Substitutions in a minibinder against a SpoVG family protein

The target is a SpoVG family protein from Candidatus Saccharibacteria.

Target sequence: MTVSEVNITPVKPTDGLVAFANCVIDGQLYVGSLGVHQLLNGTGYRITYPTKRIGSRQLNYFHPVTKEAGKLIEQAVVAKCIELFERSDEQYDRHSKTTHTRT

Starting minibinder: SATYVLERIFAFFPDNRPMPIKNPHDLDQPIPKGATDVSFVFQVLKDGRRYTVFALVELKPGMSLREAFEEGERILEEKIRQL

Predicted starting complex, target first:
Amino acid sequence: MTVSEVNITPVKPTDGLVAFANCVIDGQLYVGSLGVHQLLNGTGYRITYPTKRIGSRQLNYFHPVTKEAGKLIEQAVVAKCIELFERSDEQYDRHSKTTHTRT
Amino acid sequence: SATYVLERIFAFFPDNRPMPIKNPHDLDQPIPKGATDVSFVFQVLKDGRRYTVFALVELKPGMSLREAFEEGERILEEKIRQL
Repeated sequence: MTVSEVNITPVKPTDGLVAFANCVIDGQLYVGSLGVHQLLNGTGYRITYPTKRIGSRQLNYFHPVTKEAGKLIEQAVVAKCIELFERSDEQYDRHSKTTHTRT
Repeated sequence: SATYVLERIFAFFPDNRPMPIKNPHDLDQPIPKGATDVSFVFQVLKDGRRYTVFALVELKPGMSLREAFEEGERILEEKIRQL
């Protein structure tokens, strides 16, 4: 299975949600509305699949049916998130600061 | 103590459309017209651990990018205390 054309759309951060993602599976199937959430205290990212509520249930519109497929999609999305949010091209000076520890 | 560096700036509009602000080292550039919020994305090093921290600033009339960044730093420092 091939994951391509990964696009990350930033959103206003809310309750750990920082972006939505979309991609193409095997050059054939567009999948979108993947939620991108930060892990606890900003140590990484995970993805969620879009859901709808039917009665008391939350049901996915779509989801991977194998662990391997889910890992490939997540790895591709997370790599783009790191590129978008965490990498600098080093062409410009960045603002940096050391802050003091607070009690 | 912790160290941090500003990596990215994103502006957001009333329809929640994002716009990356080029050259985040230049805090004297104007904020894109019509933006309602700016998010500052920091890399933080604390106790040998690396964190990516977002500081979302709601814009007030006449607020400059530099003023928004100062508010973003206040938000960041509060979040760093919680790490």

All structures and outcomes here are computed predictions, judged at the binding interface, and none is measured.

1. The first round makes R81Y in the binder's helix, and the substitution is predicted to be tolerated. Arginine rests against target R102, whereas tyrosine only grazes target T103. Neither contact appears to count for much, and the starting design remains the incumbent.

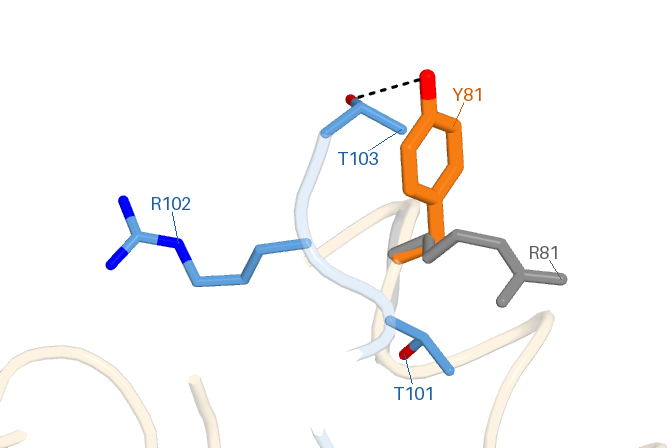
R81Y near target T101, R102 and T103, with the old side chain gray, the new one orange and target residues blue. Dashes in these pictures mark polar contacts in a single prediction; the text follows the consensus of the predictions, so the two can differ.

2. F10Y, in the binder's first strand, is predicted to destabilize the complex and is dropped. Phenylalanine lies against target P10, L84 and F85; tyrosine loses L84. Elsewhere, binder V41 and L83 lose their contacts, while binder H25 gains target D93. A hydroxyl plausibly offers nothing to this nonpolar patch, although the cost may owe something to those surrounding changes.

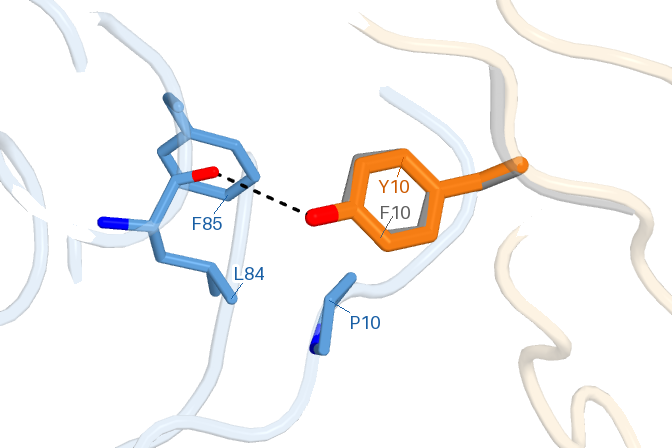
F10Y with target P10, L84 and F85.

3. The loop substitution D26N is predicted to be neutral, so the incumbent stands. Neither side chain holds a lasting contact with the target, which may be why removing the charge matters so little.

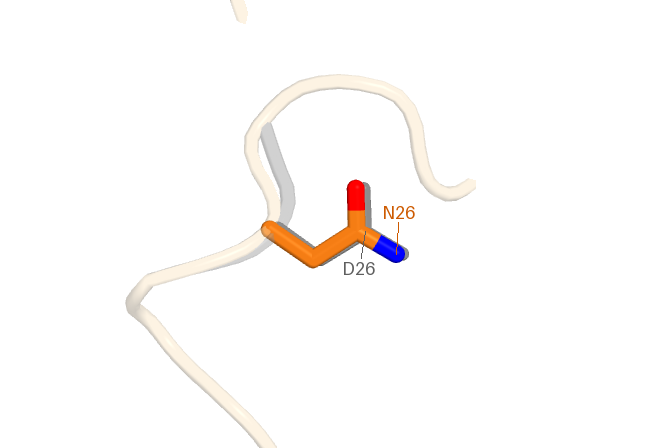
D26N, with the old binder superimposed on the new pose and no target residue near enough to draw.

4. L83V, at the binder's C-terminus, is predicted to be tolerated but is not kept. Leucine touches target N41, and the shorter valine finds no stable partner. That contact therefore looks dispensable.

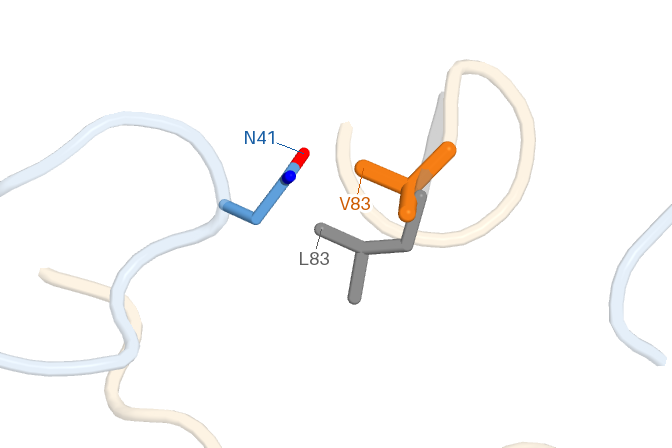
L83V beside target N41.

5. With Y4E in the first strand, the design is expected to be a much weaker binder and is discarded. Tyrosine lies against target K97 and T99, and its backbone hydrogen-bonds to that of K97. The variant cannot be placed reliably on the target, so its contacts are unknown. Losing an aromatic residue well suited to a strand is one possible cause.

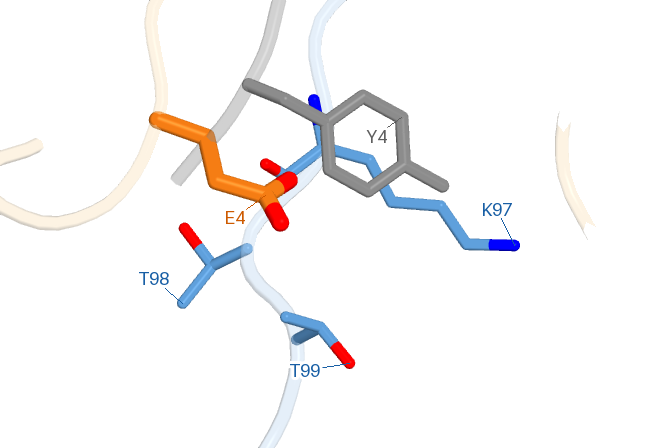
Y4E superimposed on the earlier pose, with target K97, T98 and T99.

6. V41L, in the third strand, is predicted to be damaging, and valine stays. Both residues contact target F85, while binder N16 moves its hydrogen bond to the backbone of target K12. These contacts do not clearly explain the loss; the smaller, beta-branched valine may simply fit this strand better.

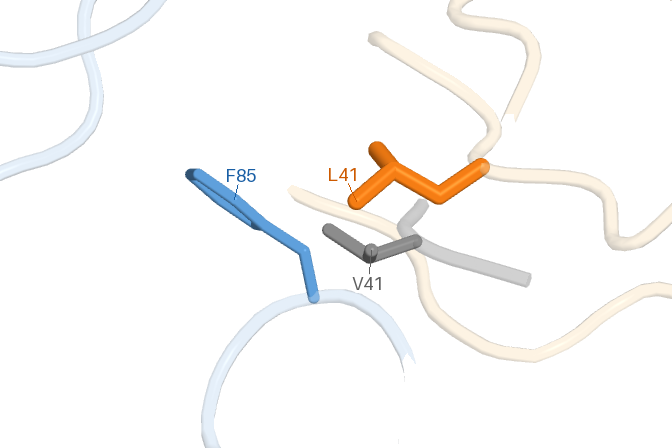
V41L beside target F85.

7. E7D, in the first strand, is predicted to destabilize the complex and is set aside. Glutamate forms a salt bridge with target R94, whereas aspartate pairs with target R87, and the pose shifts. New polar contacts appear, including a salt bridge from binder R50 to target D89, but binder R8 loses its hold on target F85 and the R87 backbone. The shorter side chain may gain its partner at its neighbor's expense.

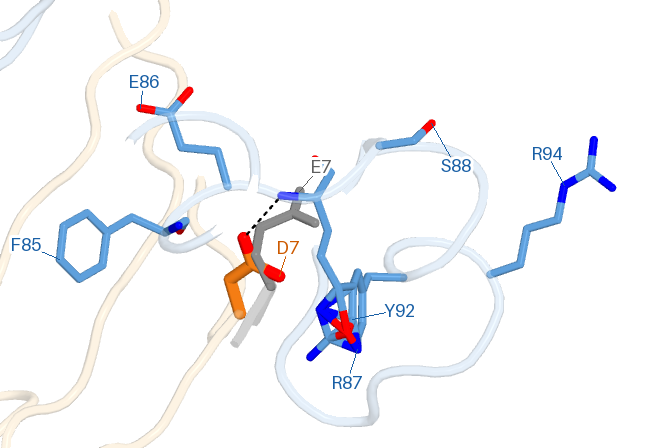
E7D with target residues including R87 and R94.

8. L6M, also in the first strand, is predicted to make little difference, leaving the incumbent in place. Leucine contacts target H95 and pairs with its backbone; methionine keeps neither interaction. New backbone hydrogen bonds from binder A2 and Y4 to target R102 and H100, respectively, may compensate.

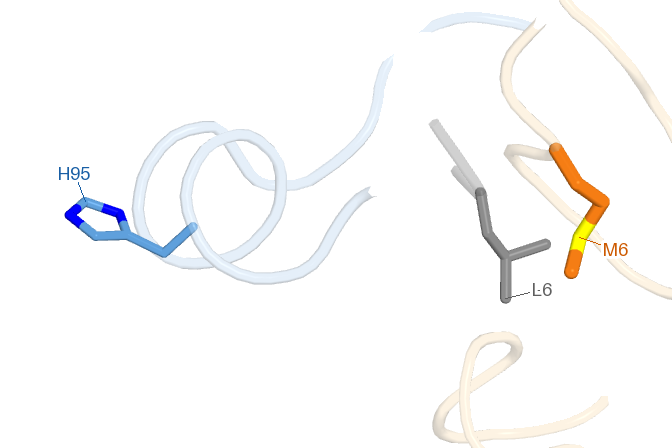
L6M beside target H95.

9. E7Y is predicted to be severely damaging and is rejected. The glutamate's salt bridge to target R94 is no longer possible, and no trustworthy arrangement of the complex emerges. A bulky, uncharged ring may be a poor match for this highly charged stretch of the target.

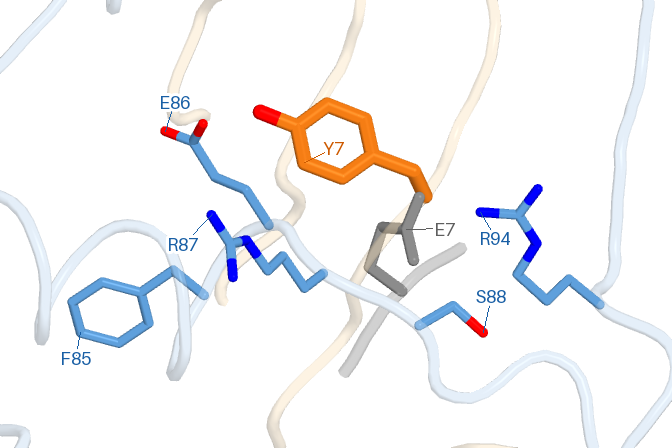
E7Y superimposed on the earlier pose, with target F85, E86, R87, S88 and R94.

10. The E7K variant is expected to bind about as well as the incumbent and is not adopted. Lysine gives up target R94, leans on target E86 and forms a salt bridge with target D93. The region offers partners for either charge, and one ion pair seems to stand in for the other.

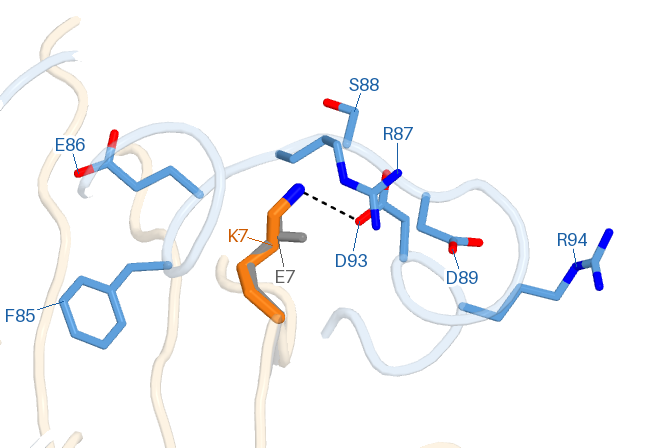
E7K with target residues including E86, D93 and R94.

11. E7R is predicted to stabilize the complex, and this variant becomes the incumbent. In place of the glutamate's bridge to target R94, arginine pairs with target D93 and lies against target S88. Binder N16 also settles against target V11 and K12, moving its hydrogen bond to the K12 backbone. Since lysine reaches D93 without benefit, charge alone seems insufficient; the broad guanidinium group or the adjustment at N16 may supply the difference.

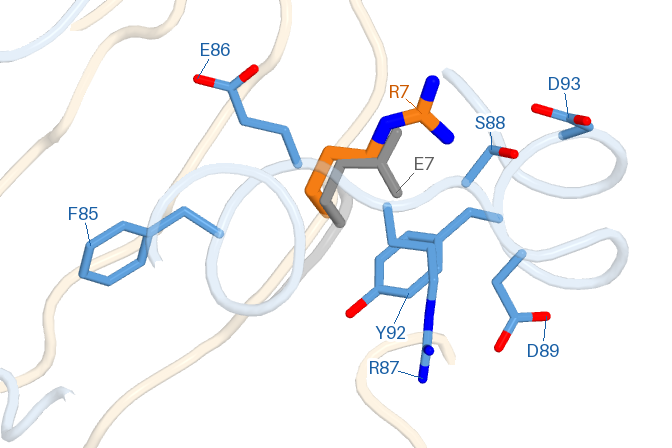
E7R with target residues including E86, S88 and D93.

12. P20R, in the second strand of the new incumbent, is predicted to destabilize the complex greatly, so proline is retained. Proline has no persistent target contact, and the variant's placement is too uncertain to interpret, so contacts do not explain this result. Proline may support the binder's local shape, or arginine may be hard to accommodate.

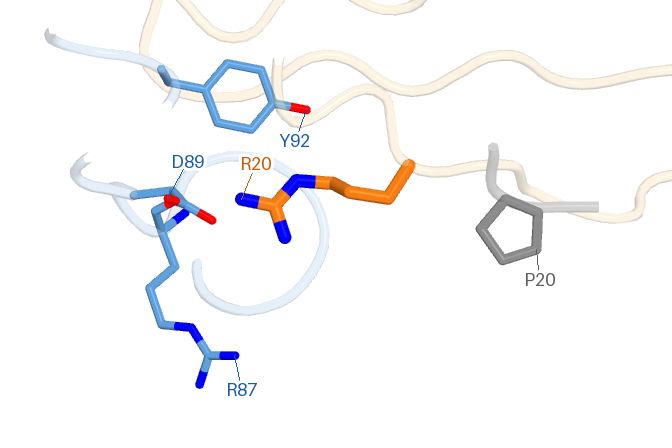
P20R superimposed on the earlier pose, with target R87, D89 and Y92.

13. R8K, in the first strand, is predicted to be tolerated, and the incumbent is unchanged. Arginine hydrogen-bonds to the backbone of target E83, L84 and R87, around the end of a helix, and rests on target F85. Lysine keeps all but the E83 bond. A long, positive donor of either kind appears to suit the carbonyls exposed there.

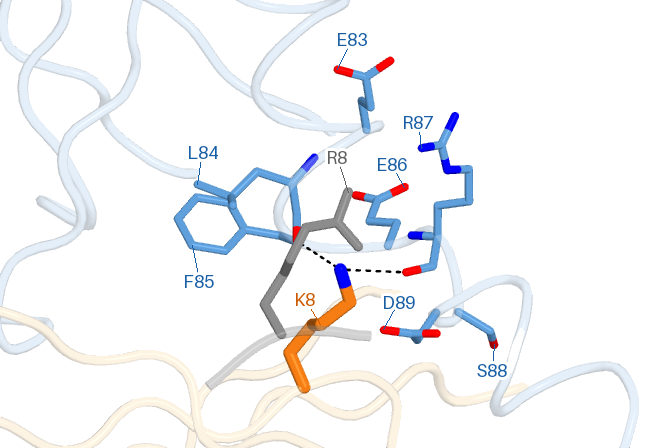
R8K with target residues including E83, L84, F85 and R87.

14. N16D, in the second strand, is predicted to be neutral and is not carried forward. Asparagine touches target V11 and K12 and hydrogen-bonds to the K12 backbone. Aspartate exchanges these contacts for a salt bridge with K12, apparently an even trade.

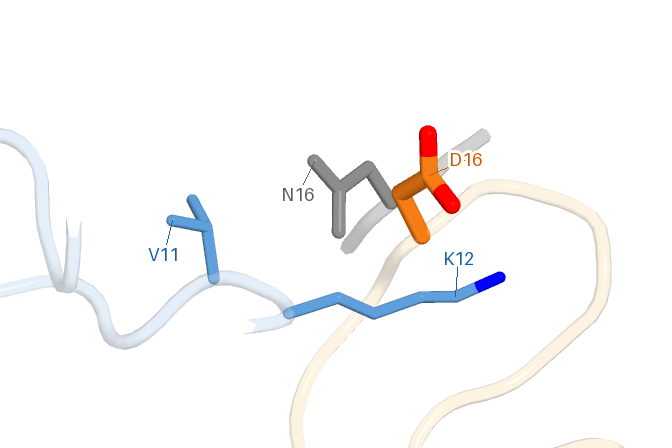
N16D with target V11 and K12.

15. Y51H, in the fourth strand, is predicted to be advantageous and joins E7R in the incumbent. Tyrosine lies against target N41 and T43. Histidine gives up T43 but stays on N41 and adds a hydrogen bond to its backbone. The smaller ring probably places a donor where this polar target loop can use it.

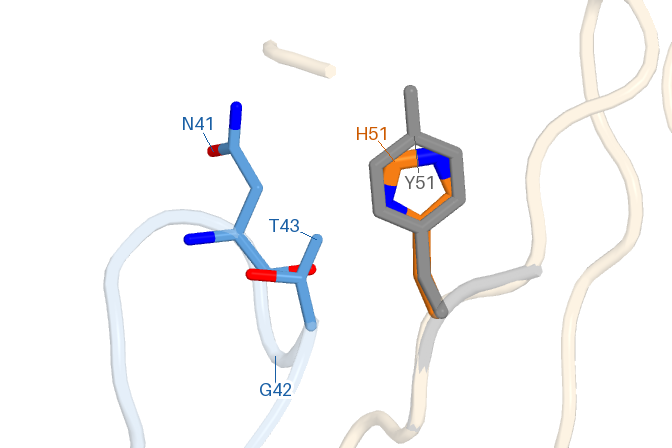
Y51H with target N41, G42 and T43.

16. F10Y, now made alongside E7R and Y51H, is predicted to be tolerated, though phenylalanine stays. Tyrosine again keeps target P10 and F85 and loses L84, but this time no contacts are lost elsewhere. Comparison with round 2 suggests that the cost of a substitution can depend on the rest of the design.

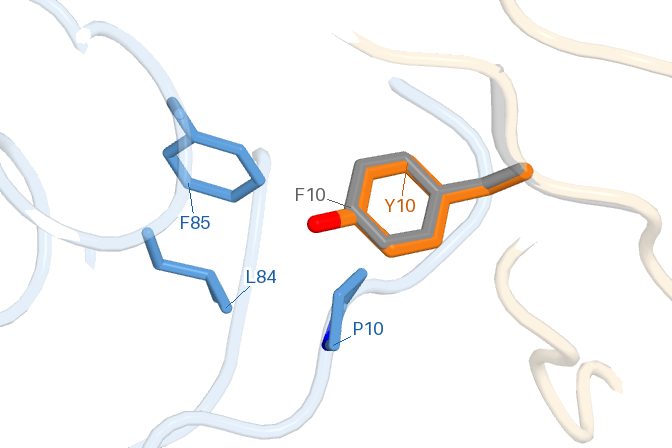
F10Y with target P10, L84 and F85.

17. With F12M in the first strand, the design is expected to be a weaker binder, and the incumbent holds. Phenylalanine spans target P10, V11 and K12, while methionine misses P10. Contacts gained elsewhere, with target Q91, Y92 and H95, do not make up the loss. A flat ring likely covers this segment better than a flexible chain.

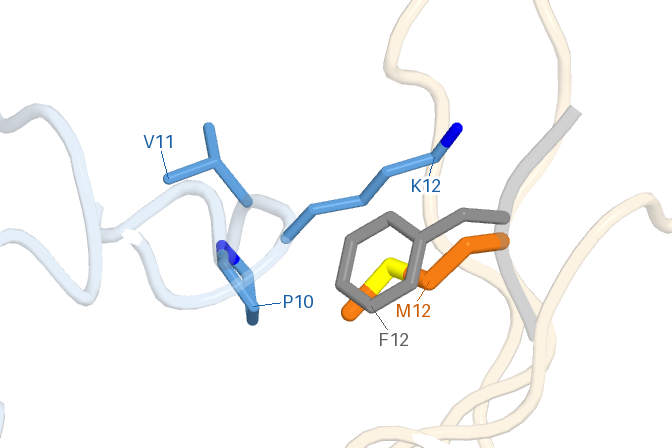
F12M with target P10, V11 and K12.

The best design overall carries E7R and Y51H. It is expected to be a stronger binder than the starting design, and its interface is predicted with confidence.

Final minibinder: SATYVLRRIFAFFPDNRPMPIKNPHDLDQPIPKGATDVSFVFQVLKDGRRHTVFALVELKPGMSLREAFEEGERILEEKIRQL

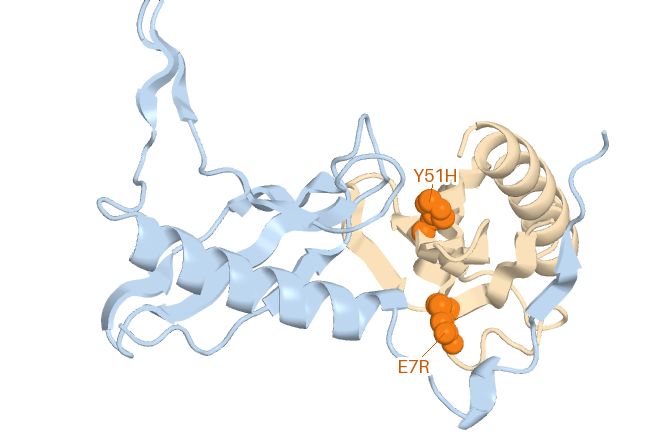
The whole final complex, with the target pale blue, the binder pale orange and the side chains changed by E7R and Y51H as orange spheres.

The predictions favor a binder whose strands present a nonpolar face to target P10, P13, V18, L84 and F85. Binder F10, F12, V41, F54 and L56 supply much of it, although the last two are untested. Phenylalanine is preferred to methionine at position 12, and valine to leucine at 41. At position 10, tyrosine at best matches phenylalanine.

Around that face, the predictions favor polar side chains that reach the target's backbone and charges. Arginine does best at binder position 7, where in the final model it pairs with target D93 and hydrogen-bonds to target S88 and the E86 backbone. Position 8 takes arginine or lysine against the end of the target helix, position 51 favors histidine beside target N41, and position 16 accepts asparagine or aspartate beside target K12. Binder D37 adds a salt bridge to that lysine, and binder T52 hydrogen-bonds to target Q38, G42 and E86; neither is varied here.

The substitutions tried at binder positions 6, 26, 81 and 83 change little. The predictions argue against shortening position 7 to aspartate, and most strongly against tyrosine at 7, glutamate at 4 and arginine in place of the proline at 20.